Scientist: What is the target, and where does the binder sit?

Colleague: It is UPF0102 protein J4N83_03035, from a Chloroflexota bacterium. The binder, a nanobody, is modelled against a helix near the target's N-terminus and a neighboring loop and strand. Every structure and binding outcome here is computed rather than measured.

Scientist: The target sequence is MTRSRKSLGAFGESYAVALLTRSGYRVLSRNVRLTSGEIDIVARDGETLVFVEVRTRQSDRFGSPEESVTRAKAQRLIDLGHEYVQAHDVTSEEWRIDVVALEVDRKGNVTRADLIKSAVG

The starting nanobody is QVQLQESGGGLVQAGGSLRLSCAGSGRTDGSYIYAWFRQAPGKEREFVSSILTDGDFPVYRDSVKGRFTIARDNAANAVYLQMNSLKPEDTAVYYCAALSIETYKDYWGQGTQVTVSS

Modelled complex:
């Protein structure tokens, strides 16, 4: 399970980069490690700096509840965003947090792909 | 419609190398994620590696990083997986896939067997 989740996460990030690029984003970095954690993808949507959280799940149950970003997870993402902009001297720039939510079946087909702008904050 | 055919599988001793090829045919009308997945008997299919149409953003599962290299050749409409330092745990059927985000259609090859003996 843990090994499968790491493999699924890597695939999910690859899919997210393609989805963001098709949506007009310019991807700058992946897996940016900071003191307080890691940002999955850093990108630009026009002039806006965007931190993208990628959520990838393998669907194995009918009617599974939609997973939402918890308040604790949302705050962690906000803190990471502030840390990033301070570390890169871009504190005066507009920025936001988007989510890419993916569901993948057991054969590897993507059954759901959502880009949710301003999903946090 | 995209059709994919894998080749290059076989039997190799641990520590050896293989190069898988995935030849594509048909029309590609946009951006694809080209990916390798693998499936061992009794296990779920798992992601191995991916690359975008233009050869950008190669991604690898952790257990193959540093040993496997994915490459895209747009002129040949092909995707390759160079597999070095092979381990018995790499034994599986390897599938090539082209995943279209524009049409939401995924195309899969039939698979090629890779067997790594100790």

Numbering runs sequentially along each chain, with no antibody scheme. All swaps are in the binder, and each variant is compared with the reference, the best design so far. What about Ser50Leu with Tyr104Glu?

Colleague: Ser50, in CDR2, hydrogen-bonds to target Ser14, while Tyr104, in CDR3, has no steady partner. The pair is a large predicted loss, with no reliable binding pose. Leucine cannot make that bond, which may contribute.

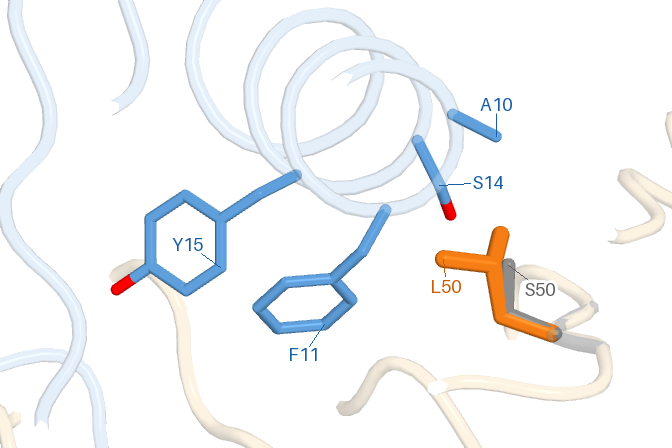
Ser50Leu overlaid on the earlier pose, with the old side chain gray, the new one orange, and target Ala10, Phe11, Ser14 and Tyr15 blue. Each close-up shows one of several predicted models, with close polar atoms joined by dashes; some don't hold up in repeat predictions, and the text doesn't count them.

Scientist: And Ile33Val with Ile101Trp?

Colleague: Ile33 in CDR1 and Ile101 in CDR3 both rest on target Tyr15 and Ala18, and Ile101 also reaches target Arg22. The calculation disfavors the variant and leaves its placement uncertain. Tryptophan may be too bulky against the helix.

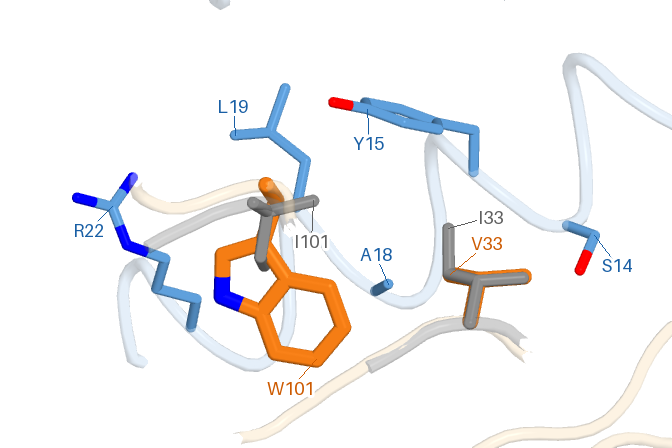
Ile101Trp and Ile33Val near target Tyr15, Ala18 and Arg22.

Scientist: How about Leu52Val with Ile101Val?

Colleague: Leu52, in CDR2, shares target Ala18 with Ile101. This variant is predicted to bind more weakly, and no clear pose emerges. Shortening both may remove too much nonpolar contact.

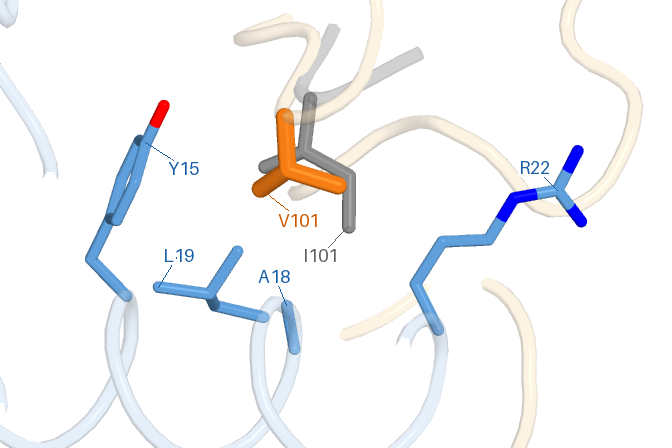
Ile101Val near target Tyr15, Ala18, Leu19 and Arg22.

Scientist: And Leu99Ser with Ile101Val?

Colleague: Leu99, in CDR3, lies against target Phe11, with Ile101 farther along that helix. This is a large predicted gain and becomes the reference. Ser99 meets target Tyr15, and Val101 adds target Leu19 to isoleucine's contacts. Binder Arg61 gains a hydrogen bond to target Ser7, while binder Phe47 and Pro58 lose their backbone bonds to the target. Smaller side chains may let CDR3 settle better, though valine's effect appears to depend on the accompanying swap.

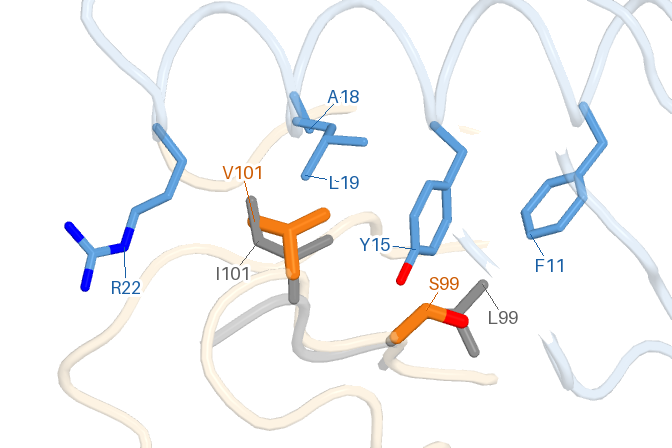
Ile101Val and Leu99Ser near target Phe11, Tyr15 and Leu19.

Scientist: From there, what do Ile33Tyr and Val101Ile do?

Colleague: Both old residues contact target Tyr15 and Ala18. The variant is strongly disfavored by the calculation and cannot be placed reliably. Two enlargements may crowd one patch.

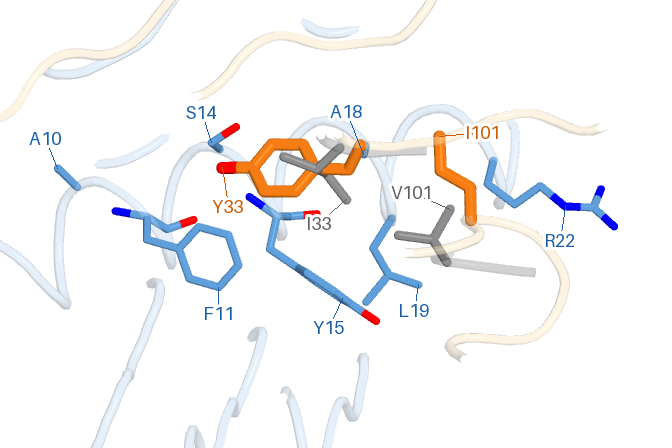
Val101Ile and Ile33Tyr overlaid on the earlier pose, near target Tyr15 and Ala18.

Scientist: What about Phe57Glu with Val101Ile?

Colleague: Phe57, in CDR2, leans on target Val17 and Arg30, and Val101 sits on the helix. Predicted binding is much weaker, without a dependable pose. Glutamate could in principle pair with arginine, but probably replaces the ring's packing poorly.

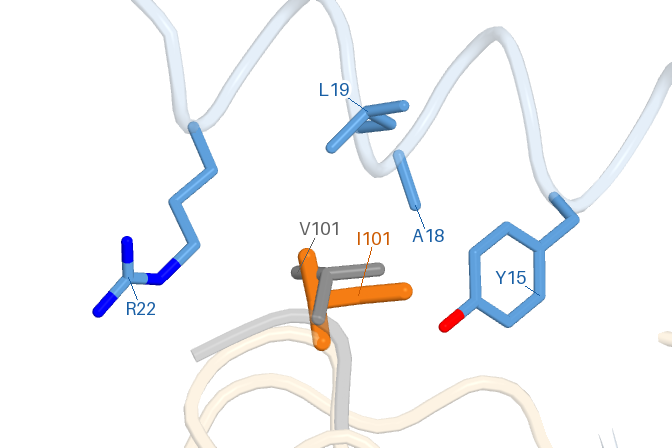
Val101Ile near target Tyr15, Ala18, Leu19 and Arg22.

Scientist: And Ser50Asn, Phe57Tyr and Asp106Tyr together?

Colleague: Ser50 bonds to target Ser14, and Phe57 covers target Val17 and Arg30. Asp106, in CDR3, touches target Asn109 and hydrogen-bonds to the backbone of target Val110. The trio is far inferior by the score. Its pose is uncertain, but the larger side chains may disrupt both bonds.

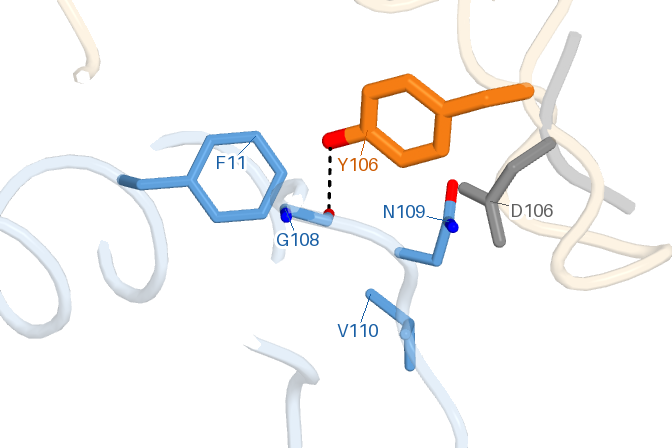
Asp106Tyr near target Phe11, Asn109 and Val110.

Scientist: How does Ala35Gly with Ser99Ala fare?

Colleague: Ala35, in CDR1, grazes target Phe11, and Ser99 touches target Tyr15. The result is a large predicted loss. Ala99 reaches both rings, but Gly35 loses contact and the binder shifts, pulling its framework Phe37 and Arg45 off target Gly108 and Lys107. Glycine may loosen the supporting scaffold.

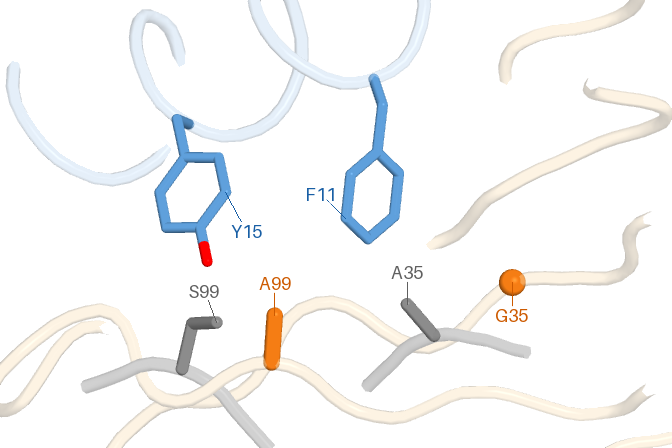
Ser99Ala and Ala35Gly near target Phe11 and Tyr15.

Scientist: And Ser50Asp with Phe57Val?

Colleague: These replace the partners of target Ser14, Val17 and Arg30, and are predicted to be strongly deleterious. Asp50 keeps the hydrogen bond, and Val57 bonds through its backbone to target Arg30 but leaves Val17. The binder again shifts and loses the same framework contacts, which may outweigh the new bonding.

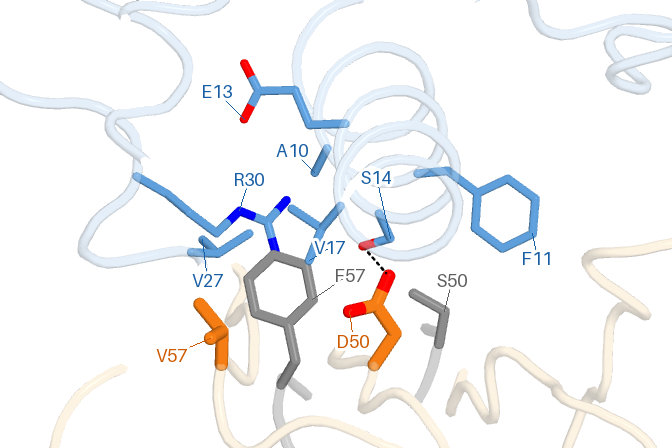
Phe57Val and Ser50Asp near target Ser14, Val17 and Arg30.

Scientist: What of Phe57Gln with Asp106Leu?

Colleague: Phe57 contacts target Val17 and Arg30, while Asp106 holds the target's Val110 backbone. The calculation strongly disfavors the pair and finds no convincing pose. Losing both an aromatic ring and a hydrogen-bonding side chain is a plausible cause.

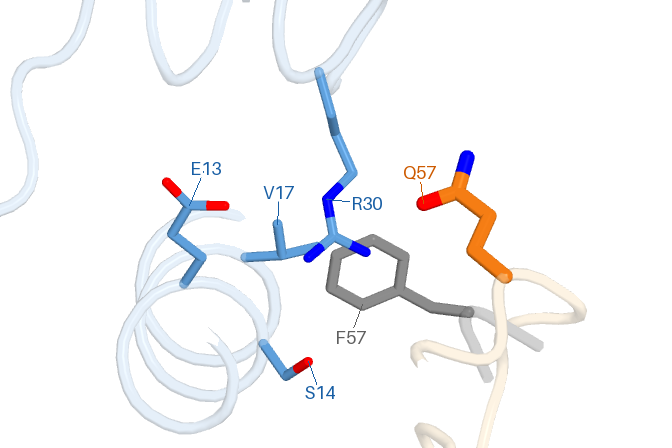
Phe57Gln near target Val17 and Arg30.

Scientist: And Ser99Asp with Asp106Gly?

Colleague: Ser99 meets target Tyr15, and Asp106 meets target Asn109 and Val110. This is a predicted loss. Asp99 only brushes target Phe11 and Tyr15, and Gly106 makes no lasting contact. A charge probably suits those rings poorly, and the lost bond may matter too.

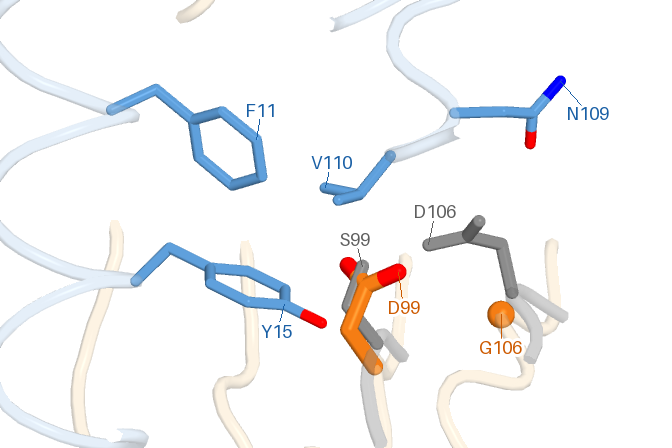
Ser99Asp and Asp106Gly near target Phe11, Tyr15, Asn109 and Val110.

Scientist: What happens with Val59Ile and Tyr104Leu?

Colleague: In this reference, Val59 of CDR2 touches target Ala10, and Tyr104 touches target Ala113. The variant is inferior by the score. Yet Ile59 adds target Ser14 and Arg30, and Leu104 adds target Arg112, so the contacts do not explain the result.

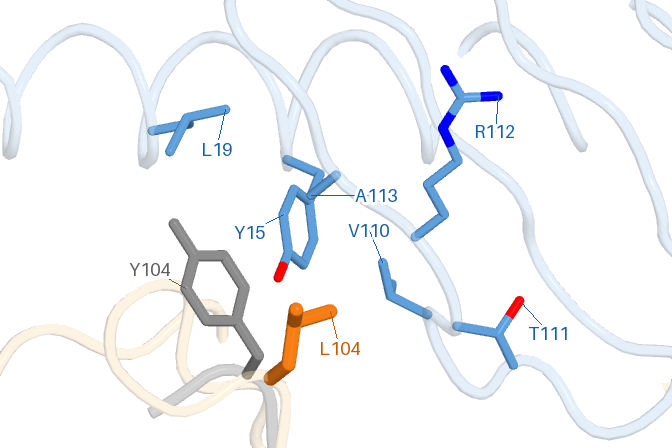
Tyr104Leu near target Arg112 and Ala113.

Scientist: And Val101Ile with Asp106Tyr?

Colleague: Val101 rests on the target helix, and Asp106 bonds to the target strand. The pair is predicted to bind much more weakly, with no trustworthy pose. Added bulk may unseat CDR3.

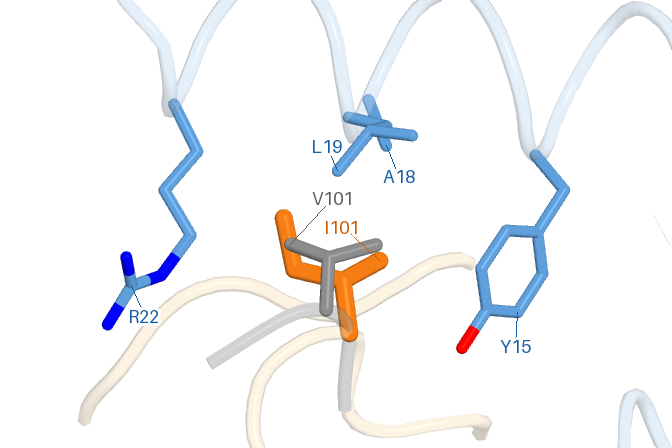
Val101Ile beside target Tyr15, Ala18, Leu19 and Arg22.

Scientist: How about Val101Met, Tyr104Trp and Asp106Asn?

Colleague: The old residues contact the target's helix, Ala113 and Val110, respectively. A large predicted loss follows, and placement is unresolved. Methionine and tryptophan may overfill the interface, but the three effects cannot be separated.

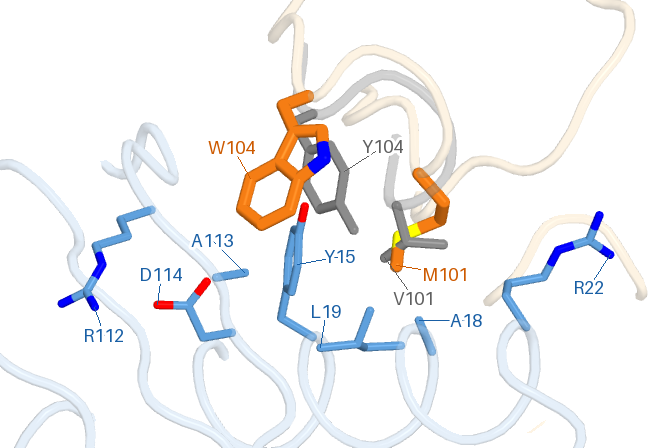
Val101Met and Tyr104Trp near target Tyr15, Leu19 and Ala113.

Scientist: And Val101Gln with Asp106Asn?

Colleague: Val101 touches target Tyr15, Ala18, Leu19 and Arg22, and Asp106 bonds to target Val110. The swaps are predicted to be deleterious. Asn106 preserves aspartate's contacts, while Gln101 bonds to the target's Tyr15 and Leu19 backbone but leaves Arg22. Binder Ser99 also loses target Tyr15, and binder Arg61 its bond to target Ser7. New hydrogen bonds may not repay burying a polar group.

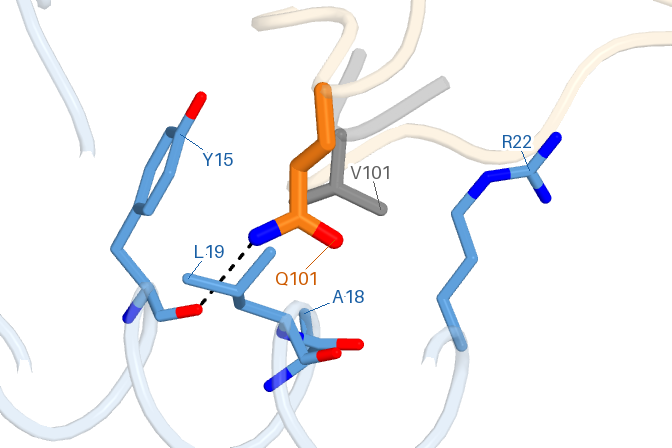
Val101Gln near target Tyr15, Ala18, Leu19 and Arg22.

Scientist: What about Gly55Leu with Ser99Phe?

Colleague: Gly55, in CDR2, has no regular partner, and Ser99 touches target Tyr15. The variant is favored by the calculation and becomes the reference. Phe99 spans target Phe11, Tyr15 and Val110, while Leu55 only skims target Val17 and Thr21. In the framework, Glu44 gains a salt bridge to target Arg106, and Arg45 bonds to the target's Lys107 backbone. Aromatic packing is a likely contributor, though neither swap is tried alone.

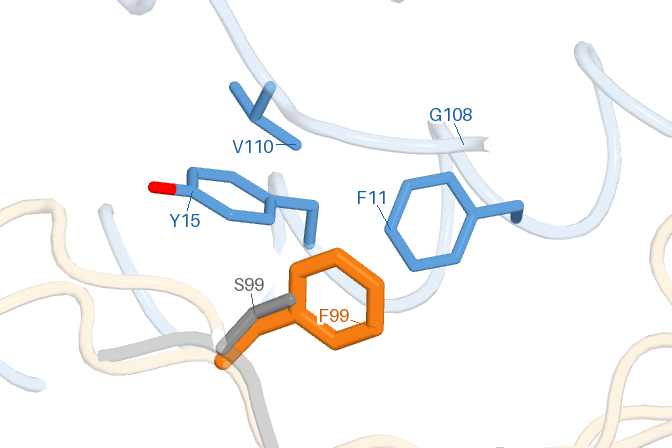
Ser99Phe near target Phe11, Tyr15 and Val110.

Scientist: And Phe99Arg with Asp106Asn?

Colleague: Phe99 occupies that nonpolar patch, and Asp106 retains its bond to target Val110. This variant is far inferior by the score and has no credible pose. Burying arginine's charge there is probably costly.

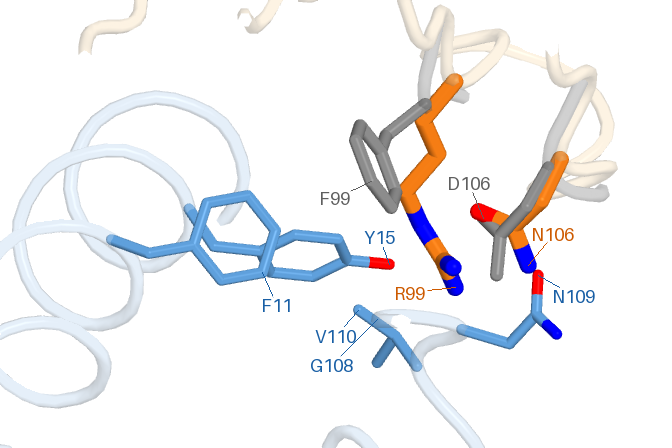
Phe99Arg and Asp106Asn overlaid on the earlier pose, near target Phe11, Tyr15 and Val110.

Scientist: What do Tyr32Asp, Tyr104Val and Asp106Asn give?

Colleague: Tyr32, in CDR1, has no stable contact, Tyr104 touches target Ala113, and Asp106 bonds to target Val110. The trio is predicted to bind more tightly and becomes the reference. Asp32 forms a salt bridge with target Arg22, and Val104 meets target Val110. Asn106 keeps the backbone bond while lying against target Asn109 and Val110. Charge pairing and closer packing may both help.

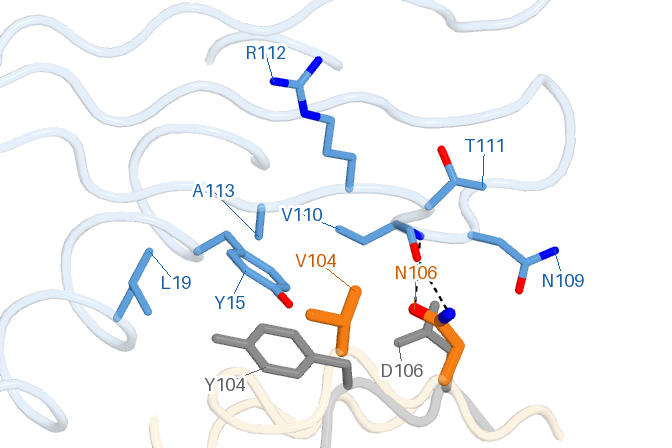
Tyr104Val and Asp106Asn near target Asn109, Val110 and Ala113.

Scientist: And Gly30Ser, Val101Arg and Glu102Asp?

Colleague: Gly30 in CDR1 and Glu102 in CDR3 lightly touch target Arg22, and Val101 holds its helix patch. The calculation gives a large predicted loss. Ser30 and Asp102 lack steady contacts, and Arg101 keeps target Leu19 and Arg22 but loses Tyr15 and Ala18. A long, positive side chain probably fits poorly beside the target's arginine.

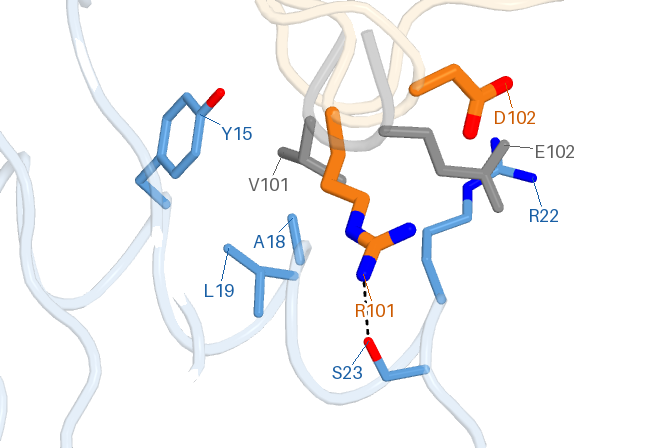
Val101Arg and Glu102Asp near target Tyr15, Leu19 and Arg22.

Scientist: Which design is best overall?

Colleague: The one carrying Tyr32Asp, Gly55Leu, Leu99Phe, Ile101Val, Tyr104Val and Asp106Asn relative to the start. It is a large predicted gain, with a confidently modelled interface.

Its sequence is QVQLQESGGGLVQAGGSLRLSCAGSGRTDGSDIYAWFRQAPGKEREFVSSILTDLDFPVYRDSVKGRFTIARDNAANAVYLQMNSLKPEDTAVYYCAAFSVETVKNYWGQGTQVTVSS

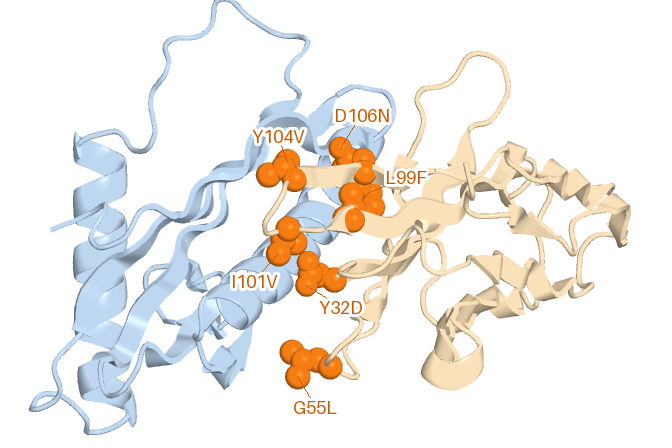
The final complex, with the target pale blue, the binder pale orange and side chains that differ from the start as orange spheres.

Scientist: So what does this target want from a binder?

Colleague: Because the swaps come in groups, individual preferences are inferences. The predictions favor a nonpolar center, with aromatic Phe99 against target Phe11, Tyr15 and Val110, flanked by compact Val101 and Val104. Around it they favor short polar side chains: Ser50 for target Ser14, aspartate or asparagine at binder position 106 for the target's Val110 backbone, and acidic Asp32 opposite target Arg22.

They also favor keeping binder Ile33 on the helix, Phe57 on target Val17 and Arg30, and the framework contacts of Phe37, Arg45, Phe47 and Trp108. The binder changes to avoid, by these predictions, are charge at 99, anything larger than valine at 101, replacing Ser50 or Phe57, and giving up the hydrogen bond at 106.